# A nanobody against the helix and strand-loop surface of a Nocardia MarR regulator

The nanobody covered a patch of a MarR family transcriptional regulator from Nocardia, where a helix lies beside two strands and their connecting loop. All structures and binding outcomes here were predicted computationally, and none was measured.

Target sequence: MAFTESEAKVLGALSNLDPTEALAVRQLCRATRLPETSIHRALLRLSRTGLAMGTLQGPARWRCTNRGRLAITRPVYREYAGTRP

Starting nanobody: QVQLQESGGGLVQAGGSLRLSCAASGYTGDIVLTGWYRQAPGKEREFVAAISTSGGTDYADSVKGRFTISRDNAKNTVYLQMNSLKPEDTAVYYCAALSLGYEQKQYWGQGTQVTVSS

The predicted pose of the binder on its target:
């Protein structure tokens, strides 16, 4: 399954985090330069496919799953894998 | 709008088990995460467990190995199997769901009481 540009940017930003770190939607907006609606749409699809997961420990924050880290390492997504929050 | 209804609470002796259910109704298509919180008298509400629509799970350290969260997608229902119950597990258990529709929104059930006697 191919990612949209928004999905790749969001997953890239999450994949560069320490495994214990997670980002709120506003932090993802800043890291990706995408509007909140695009972040929501990307996270919905990434969550449905098991590539990102939200937390309920405190305010909702988002992290990359192991499957997500594997997916973003494919060569076609190389330009996104180095994105830092 | 999403409605969450908990069931399965009750009184149980220490060492016993209960299974909580959280049935979701309304527009559930944008729910990405469902889970449980609990609140004992005089304490802050604390996270217990969560499960994503893809099956990923997360647990509070205090319940790991004793509680199991699961889901039945066909019924829009999430379950919390609570084993090896202790008196400190006594609380009102609340179901919560996170939606990523037009806006990020968290929905809450009304709670179900769990009482563990020694």
């Amino acid at each position: 399954m191919a990612f949209t540009e928004s999905e790749a940017k969001v997953l890239g930003a999450l994949s560069n985090l320490d495994p214990t770190e997670a980002l709120a939607v506003r932090q993802l907006c800043r890291a990706t330069r995408l509007p909140e609606t695009s972040i929501h749409r990307a996270l919905l699809r990434l969550s449905r496919t098991g590539l990102a997961m939200g937390t309920l420990q405190g305010p909702a924050r988002w992290r990359c799953t192991n499957r997500g880290r594997l997916a973003i390492t494919r060569p076609v997504y190389r330009e996104y894998a180095g994105t830092r929050p | 709008q999403v409605q969450l209804q908990e069931s399965g609470g009750g009184l149980v002796q220490a060492g016993g088990s209960l299974r909580l259910s959280c049935a979701a109704s309304g527009y559930t298509g944008d729910i990405v995460l469902t889970g449980w919180y609990r609140q004992a008298p005089g304490k802050e509400r604390e996270f217990v467990a969560a499960i994503s629509t893809s099956g990923g799970t997360d647990y509070a350290d205090s319940v790991k190995g004793r509680f199991t969260i699961s889901r039945d997608n066909a019924k829009n229902t999430v379950y919390l199997q609570m084993n090896s119950l202790k008196p400190e597990d006594t609380a009102v258990y609340y179901c919560a769901a996170l939606s990523l529709g037009y806006e990020q929104k968290q929905y809450w059930g009304q709670g179900t009481q769990v009482t563990v006697s020694s």

Numbering is sequential along each chain, with no antibody scheme, and residues are the binder's unless assigned to the target. Each mutant was compared with the reference, the best design up to that point.

## CDR2, CDR3 and the target loop

The first mutant combined D58->V and A96->L. In CDR2, D58 had hydrogen-bonded to target Q57, while A96 in CDR3 had grazed target L56. Predicted affinity fell sharply, and no reliable binding pose emerged. Losing the polar contact or crowding the target loop could have been responsible.

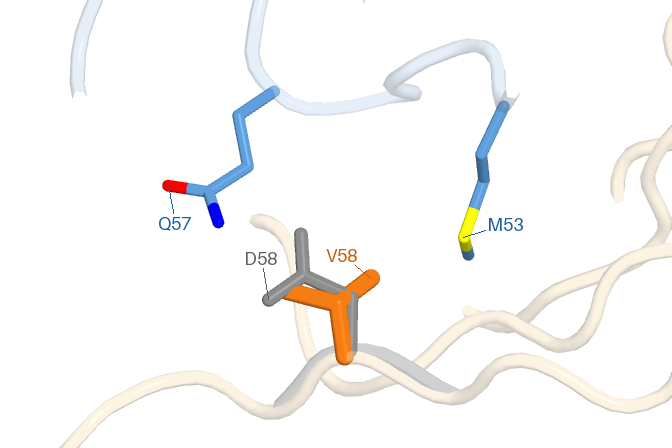
D58->V overlaid on the earlier pose near target M53 and Q57, with the old side chain gray, the new one orange and target residues blue. These views use one predicted model apiece and draw its polar contacts as dashes; the description keeps to bonds found in a majority of the models.

Y59->D and L98->H replaced a tyrosine at the fringe of target Q57 and a leucine resting against target A60 and W62. Predicted binding was far weaker, leaving the complex uncertain. Histidine may have suited that nonpolar patch poorly, or aspartate may have unsettled CDR2.

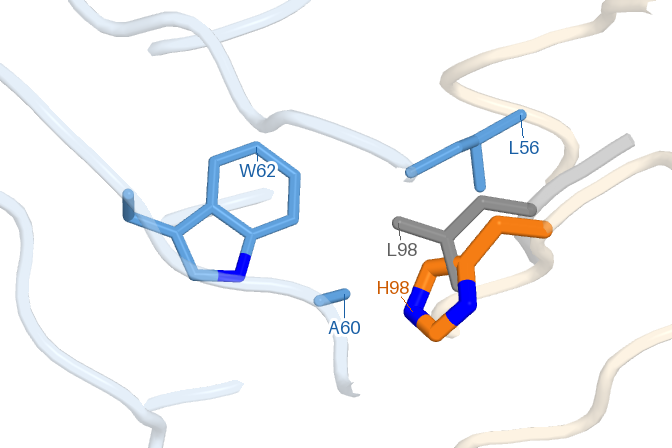
L98->H beside target L56, A60 and W62.

Next, A50->F enlarged a side chain lying against target L56, and L98->M altered the contact with target A60 and W62. The pair was predicted to impair binding severely, and the nanobody could not be placed with confidence. Methionine is a mild replacement, so crowding by phenylalanine seemed the likelier cause, though this was not isolated.

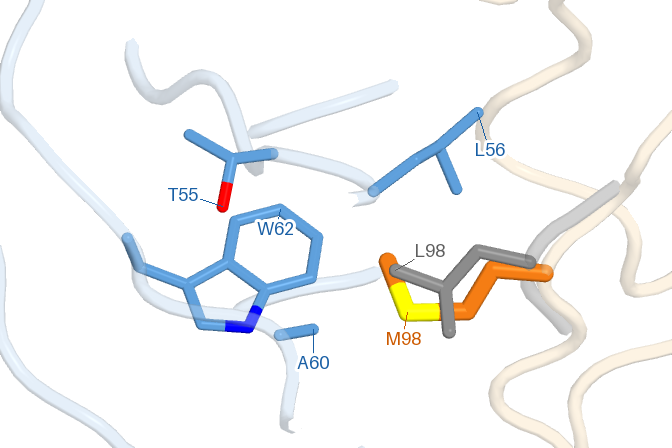
L98->M near target T55, L56, A60 and W62.

## CDR1 across the strand and helix

L33->Y changed a residue spanning target G54, T55 and L56, while A96->P changed one that skimmed target L56. Predicted affinity dropped steeply, with no dependable pose. The ring may have been too large, or proline may have distorted the base of CDR3.

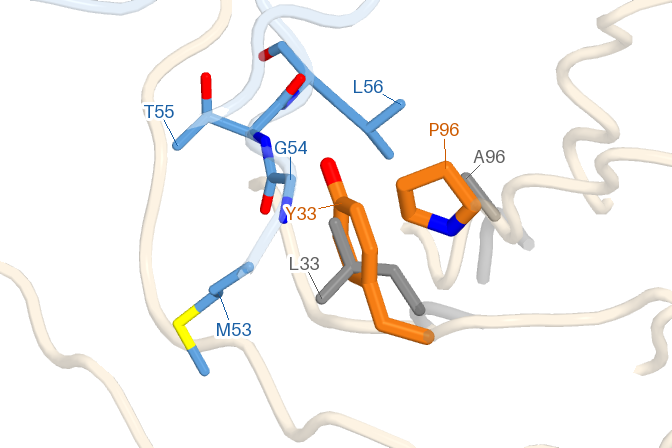
L33->Y and A96->P along target M53 to L56.

G29->L, A50->I and L98->R came together. G29 had made a backbone hydrogen bond to target R48, A50 had met target L56, and L98 had leaned on target A60 and W62. Predicted binding was much weaker. Without a credible complex, the loss could not be traced to any one mutation.

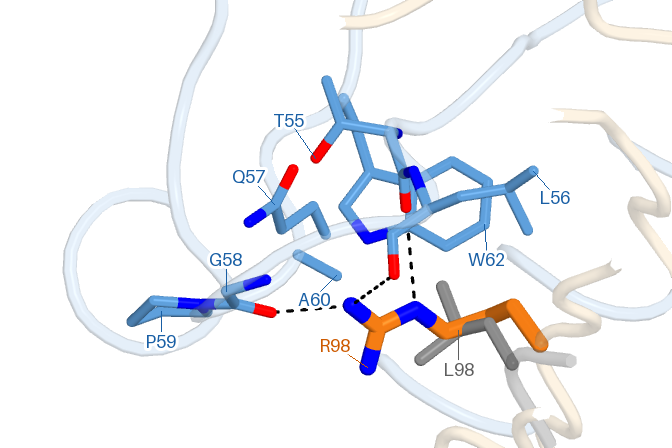
L98->R beside target T55 to A60 and W62.

## The helix face and neighbouring strands

Another mutant carried S52->R, S54->N and L100->F. S52 had sat against target M53, S54 had brushed target S47, R48 and G50, and L100 had contacted target L43 and W62. A large fall in predicted affinity followed, and the pose was unresolved. All three side chains grew, making crowding plausible.

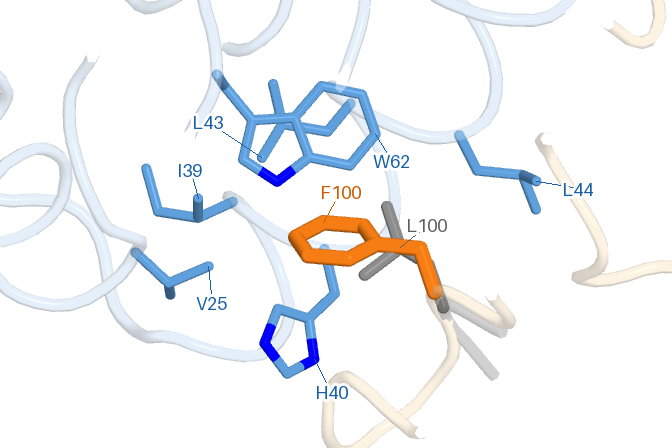
L100->F among target H40, L43, L44 and W62.

L33->I reshaped the leucine over target G54, T55 and L56, and S99->A changed a residue with no consistent target contact. Predicted binding was essentially unchanged, so the starting design remained the reference. I33 kept the same partners and A99 found no steady one, consistent with two conservative substitutions.

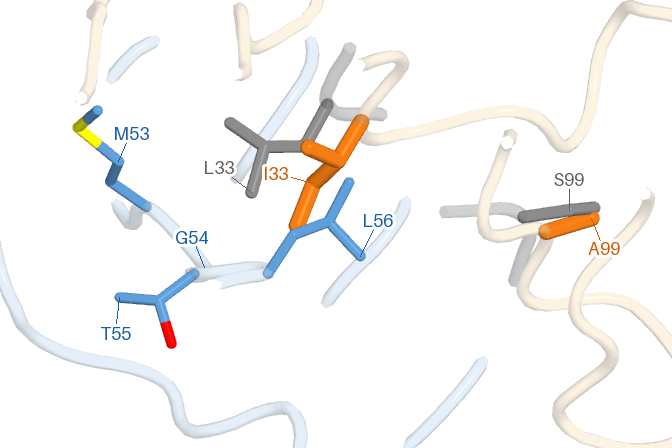
L33->I and S99->A, with target M53 to L56.

S54->A, L100->V and E103->R were then combined. S54 had lightly touched target S47, R48 and G50, L100 had rested on target L43 and W62, and E103 had just reached target H40. Predicted affinity rose, and this mutant became the reference.

V100 now lay against target H40 and W62, while A54 and R103 stayed peripheral. Q104 gained a hydrogen bond to target W62, although V32 lost contact with target L44 and W62, and D58 lost its bond to target Q57. The shorter valine may have let CDR3 settle better against the helix, but the three contributions were not separated.

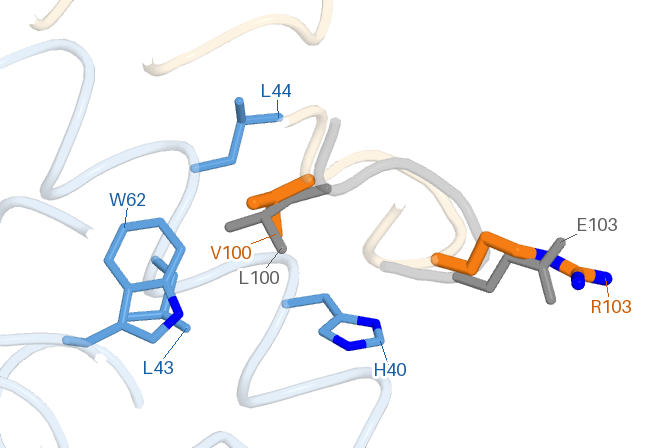
L100->V and E103->R near target H40, L43, L44 and W62.

On this background, A96->W, V100->L and Y102->L altered CDR3. A96 had grazed target L56, V100 had met target H40 and W62, and Y102 had formed a backbone hydrogen bond to target H40. Predicted binding was far weaker, with no trustworthy pose. Since the starting design had accommodated L100, the bulky tryptophan or the lost tyrosine seemed more suspect.

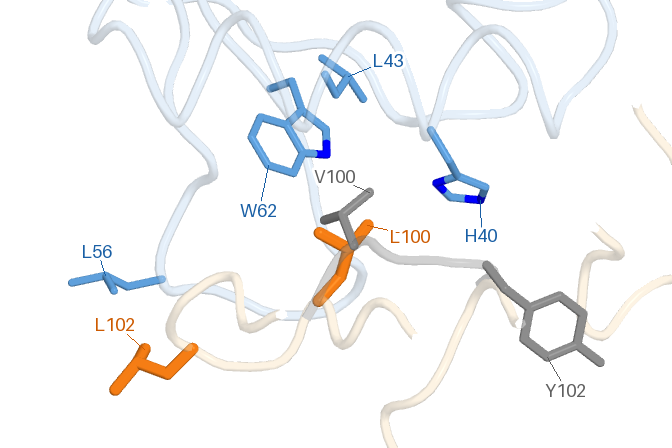
V100->L and Y102->L, with target H40, L43, L56 and W62.

L33->V shortened a side chain then covering target M53 to L56, while S52->L enlarged one beside target M53. Together they were predicted to impair binding greatly, and no convincing complex formed. Valine may have reached too little of the strand, or leucine may have lacked room.

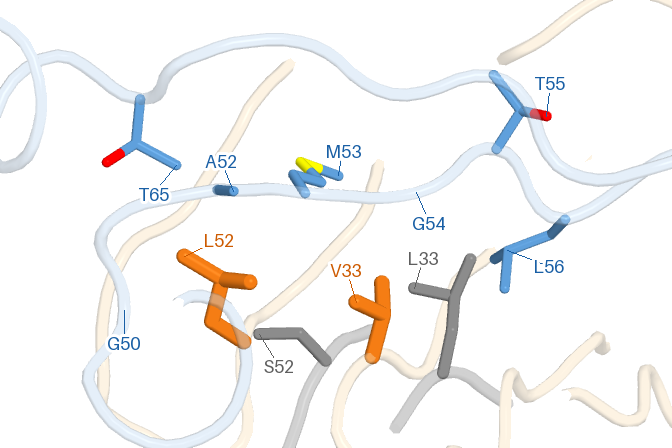
L33->V and S52->L beside target M53, G54, T55 and L56.

L33->I returned, this time with Q104->I. L33 had covered target M53 to L56, and Q104 had hydrogen-bonded to target W62. Predicted binding was stronger, and both mutations were carried forward.

I104 lay against target H40 and W62, while I33 retained only target L56. A96 also settled against that leucine, and G101 gained a backbone hydrogen bond to target H40. The earlier neutral mutant containing L33->I suggested that the gain came from nonpolar packing by I104 on the target's rings, although the backgrounds differed.

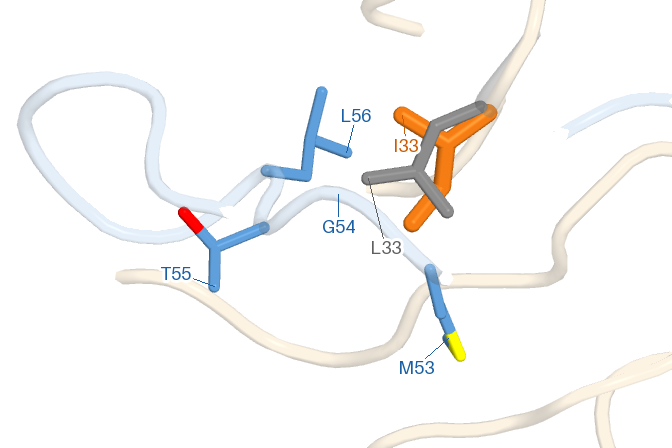
L33->I against target M53 to L56.

## CDR2 and CDR3 between helix and loop

S52->K, L98->S and Y102->S changed residues that had engaged target M53, target A60 and W62, and target H40, respectively. Predicted affinity fell a long way, and the binding mode became uncertain. The serines removed considerable nonpolar surface, and lysine may have been too long for its site.

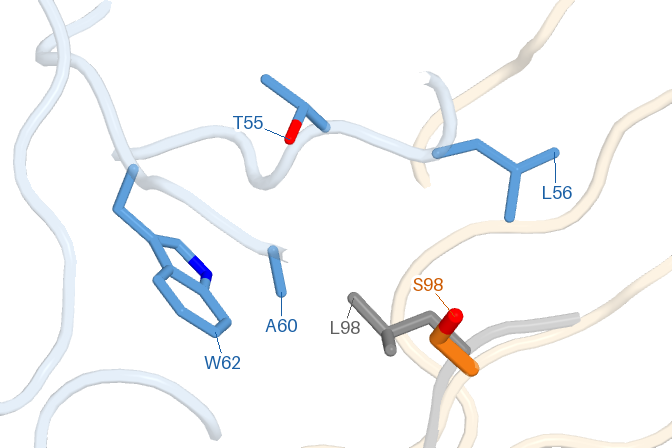
L98->S overlaid on the earlier pose, with target T55, L56, A60 and W62.

In the next mutant, A50->G accompanied A54->V and G101->H. A50 had contacted target L56, A54 had skimmed target S47 to G50, and G101 had made its backbone bond to target H40. Predicted binding weakened greatly.

V54 met target G50, V32 reached target W62 and V100 reached target L44. However, binder G50 had no steady partner, H101 only grazed target H40, and S52 and A96 lost their packing on target M53 and L56, respectively. The new contacts apparently could not offset these losses.

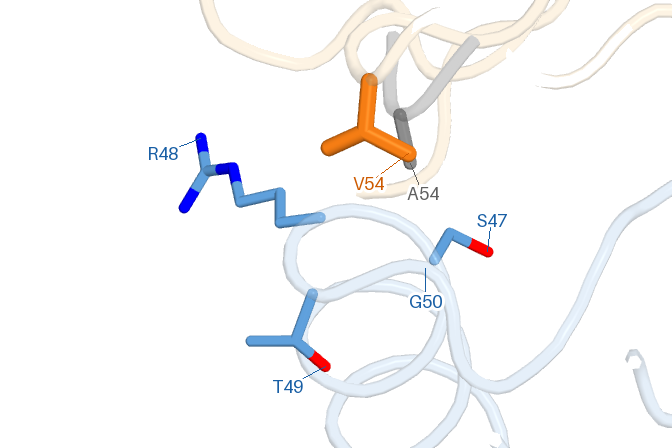
A54->V beside target S47, R48, T49 and G50.

T53->V was paired with L98->R. T53 had only brushed target S47 and R48, while L98 had rested on target A60 and W62. The pair was predicted to improve binding and became part of the reference.

V53 packed against target S47 and R48. R98 hydrogen-bonded to the backbone of target T55, L56 and G58 and to the T55 side chain, while lying along target T55, L56 and A60. I33, Y37 and I104 gained contacts with target T55, Q57 and A60, respectively, but Y37 lost a bond to the target G58 backbone and D58 a salt bridge to target R63. Arginine's long stem and multiple donors plausibly suited the loop's carbonyls. Its earlier poor showing may have reflected G29->L, A50->I or the different background.

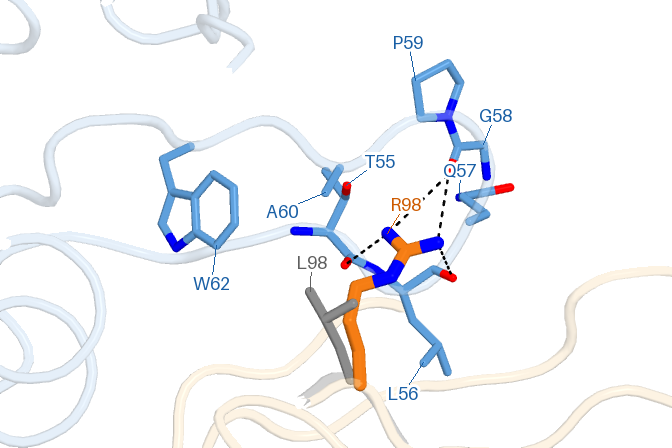
L98->R with target T55 to A60 and W62.

## Around target L56 and A60

G35->H added a side chain where glycine had scarcely touched target L56, and I104->L shifted the branching against target A60 and W62. Predicted affinity fell heavily, and no pose was reliable. Histidine may have crowded the loop, though an effect of leucine could not be excluded.

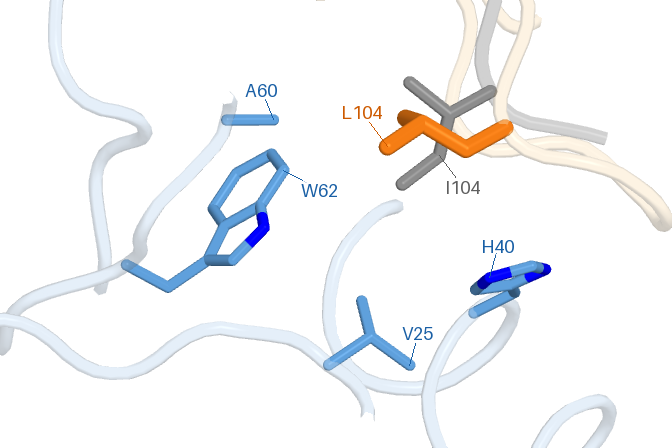
I104->L among target V25, H40, A60 and W62.

G29->T and R98->I replaced the glycine bonded to target R48 and the arginine bonded to target T55, L56 and G58. Predicted binding was weaker, so the reference stood.

T29 preserved the backbone bond, whereas I98 offered only packing on target L56 and A60. Y37 and D58 regained their links to target G58 and R63, but V32, I33 and Y37 lost contact with target L44, L56 and Q57, respectively. Losing arginine's hydrogen bonds was the likeliest explanation.

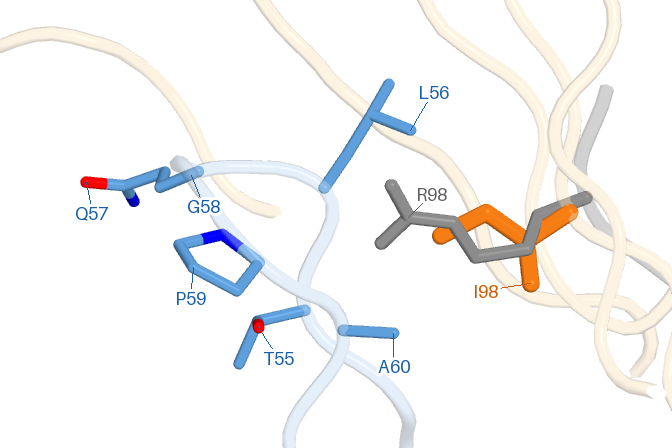
R98->I beside the target loop from T55 to A60.

## The interface as a whole

The best design carried L33->I, T53->V, S54->A, L98->R, L100->V, E103->R and Q104->I. Its predicted binding was far stronger than that of the start, and its interface was modelled with confidence.

Final nanobody: QVQLQESGGGLVQAGGSLRLSCAASGYTGDIVITGWYRQAPGKEREFVAAISVAGGTDYADSVKGRFTISRDNAKNTVYLQMNSLKPEDTAVYYCAARSVGYRIKQYWGQGTQVTVSS

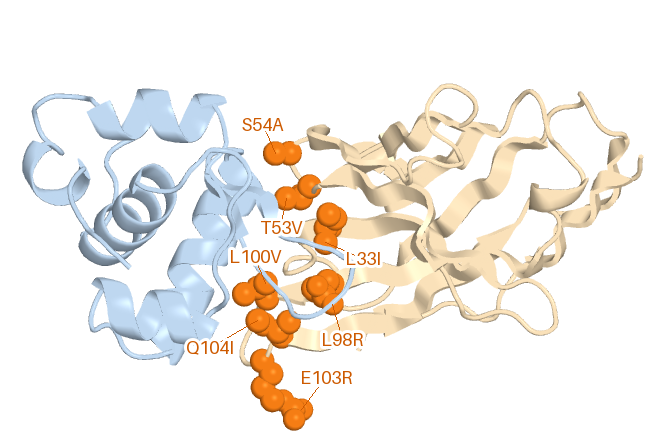
The final complex, with the target pale blue, the binder pale orange and side chains differing from the start as orange spheres.

The predictions favored surrounding target L56 with aliphatic I33, aromatic Y37 and F47, and small A50 and A96, while R98, Y37 and Q106 hydrogen-bonded to the loop backbone. Branched, nonpolar V100 and I104 suited target W62. Along the helix, G101 and Y102 made backbone bonds to target H40, V32 and V53 supplied compact packing, and G29 and acidic D30 held target R48.

The predictions disfavored mutants with larger residues at binder positions 35, 50, 52 or 96, glycine at 50, or replacements at 101 or 102. Each came with other mutations, so these are provisional things to avoid.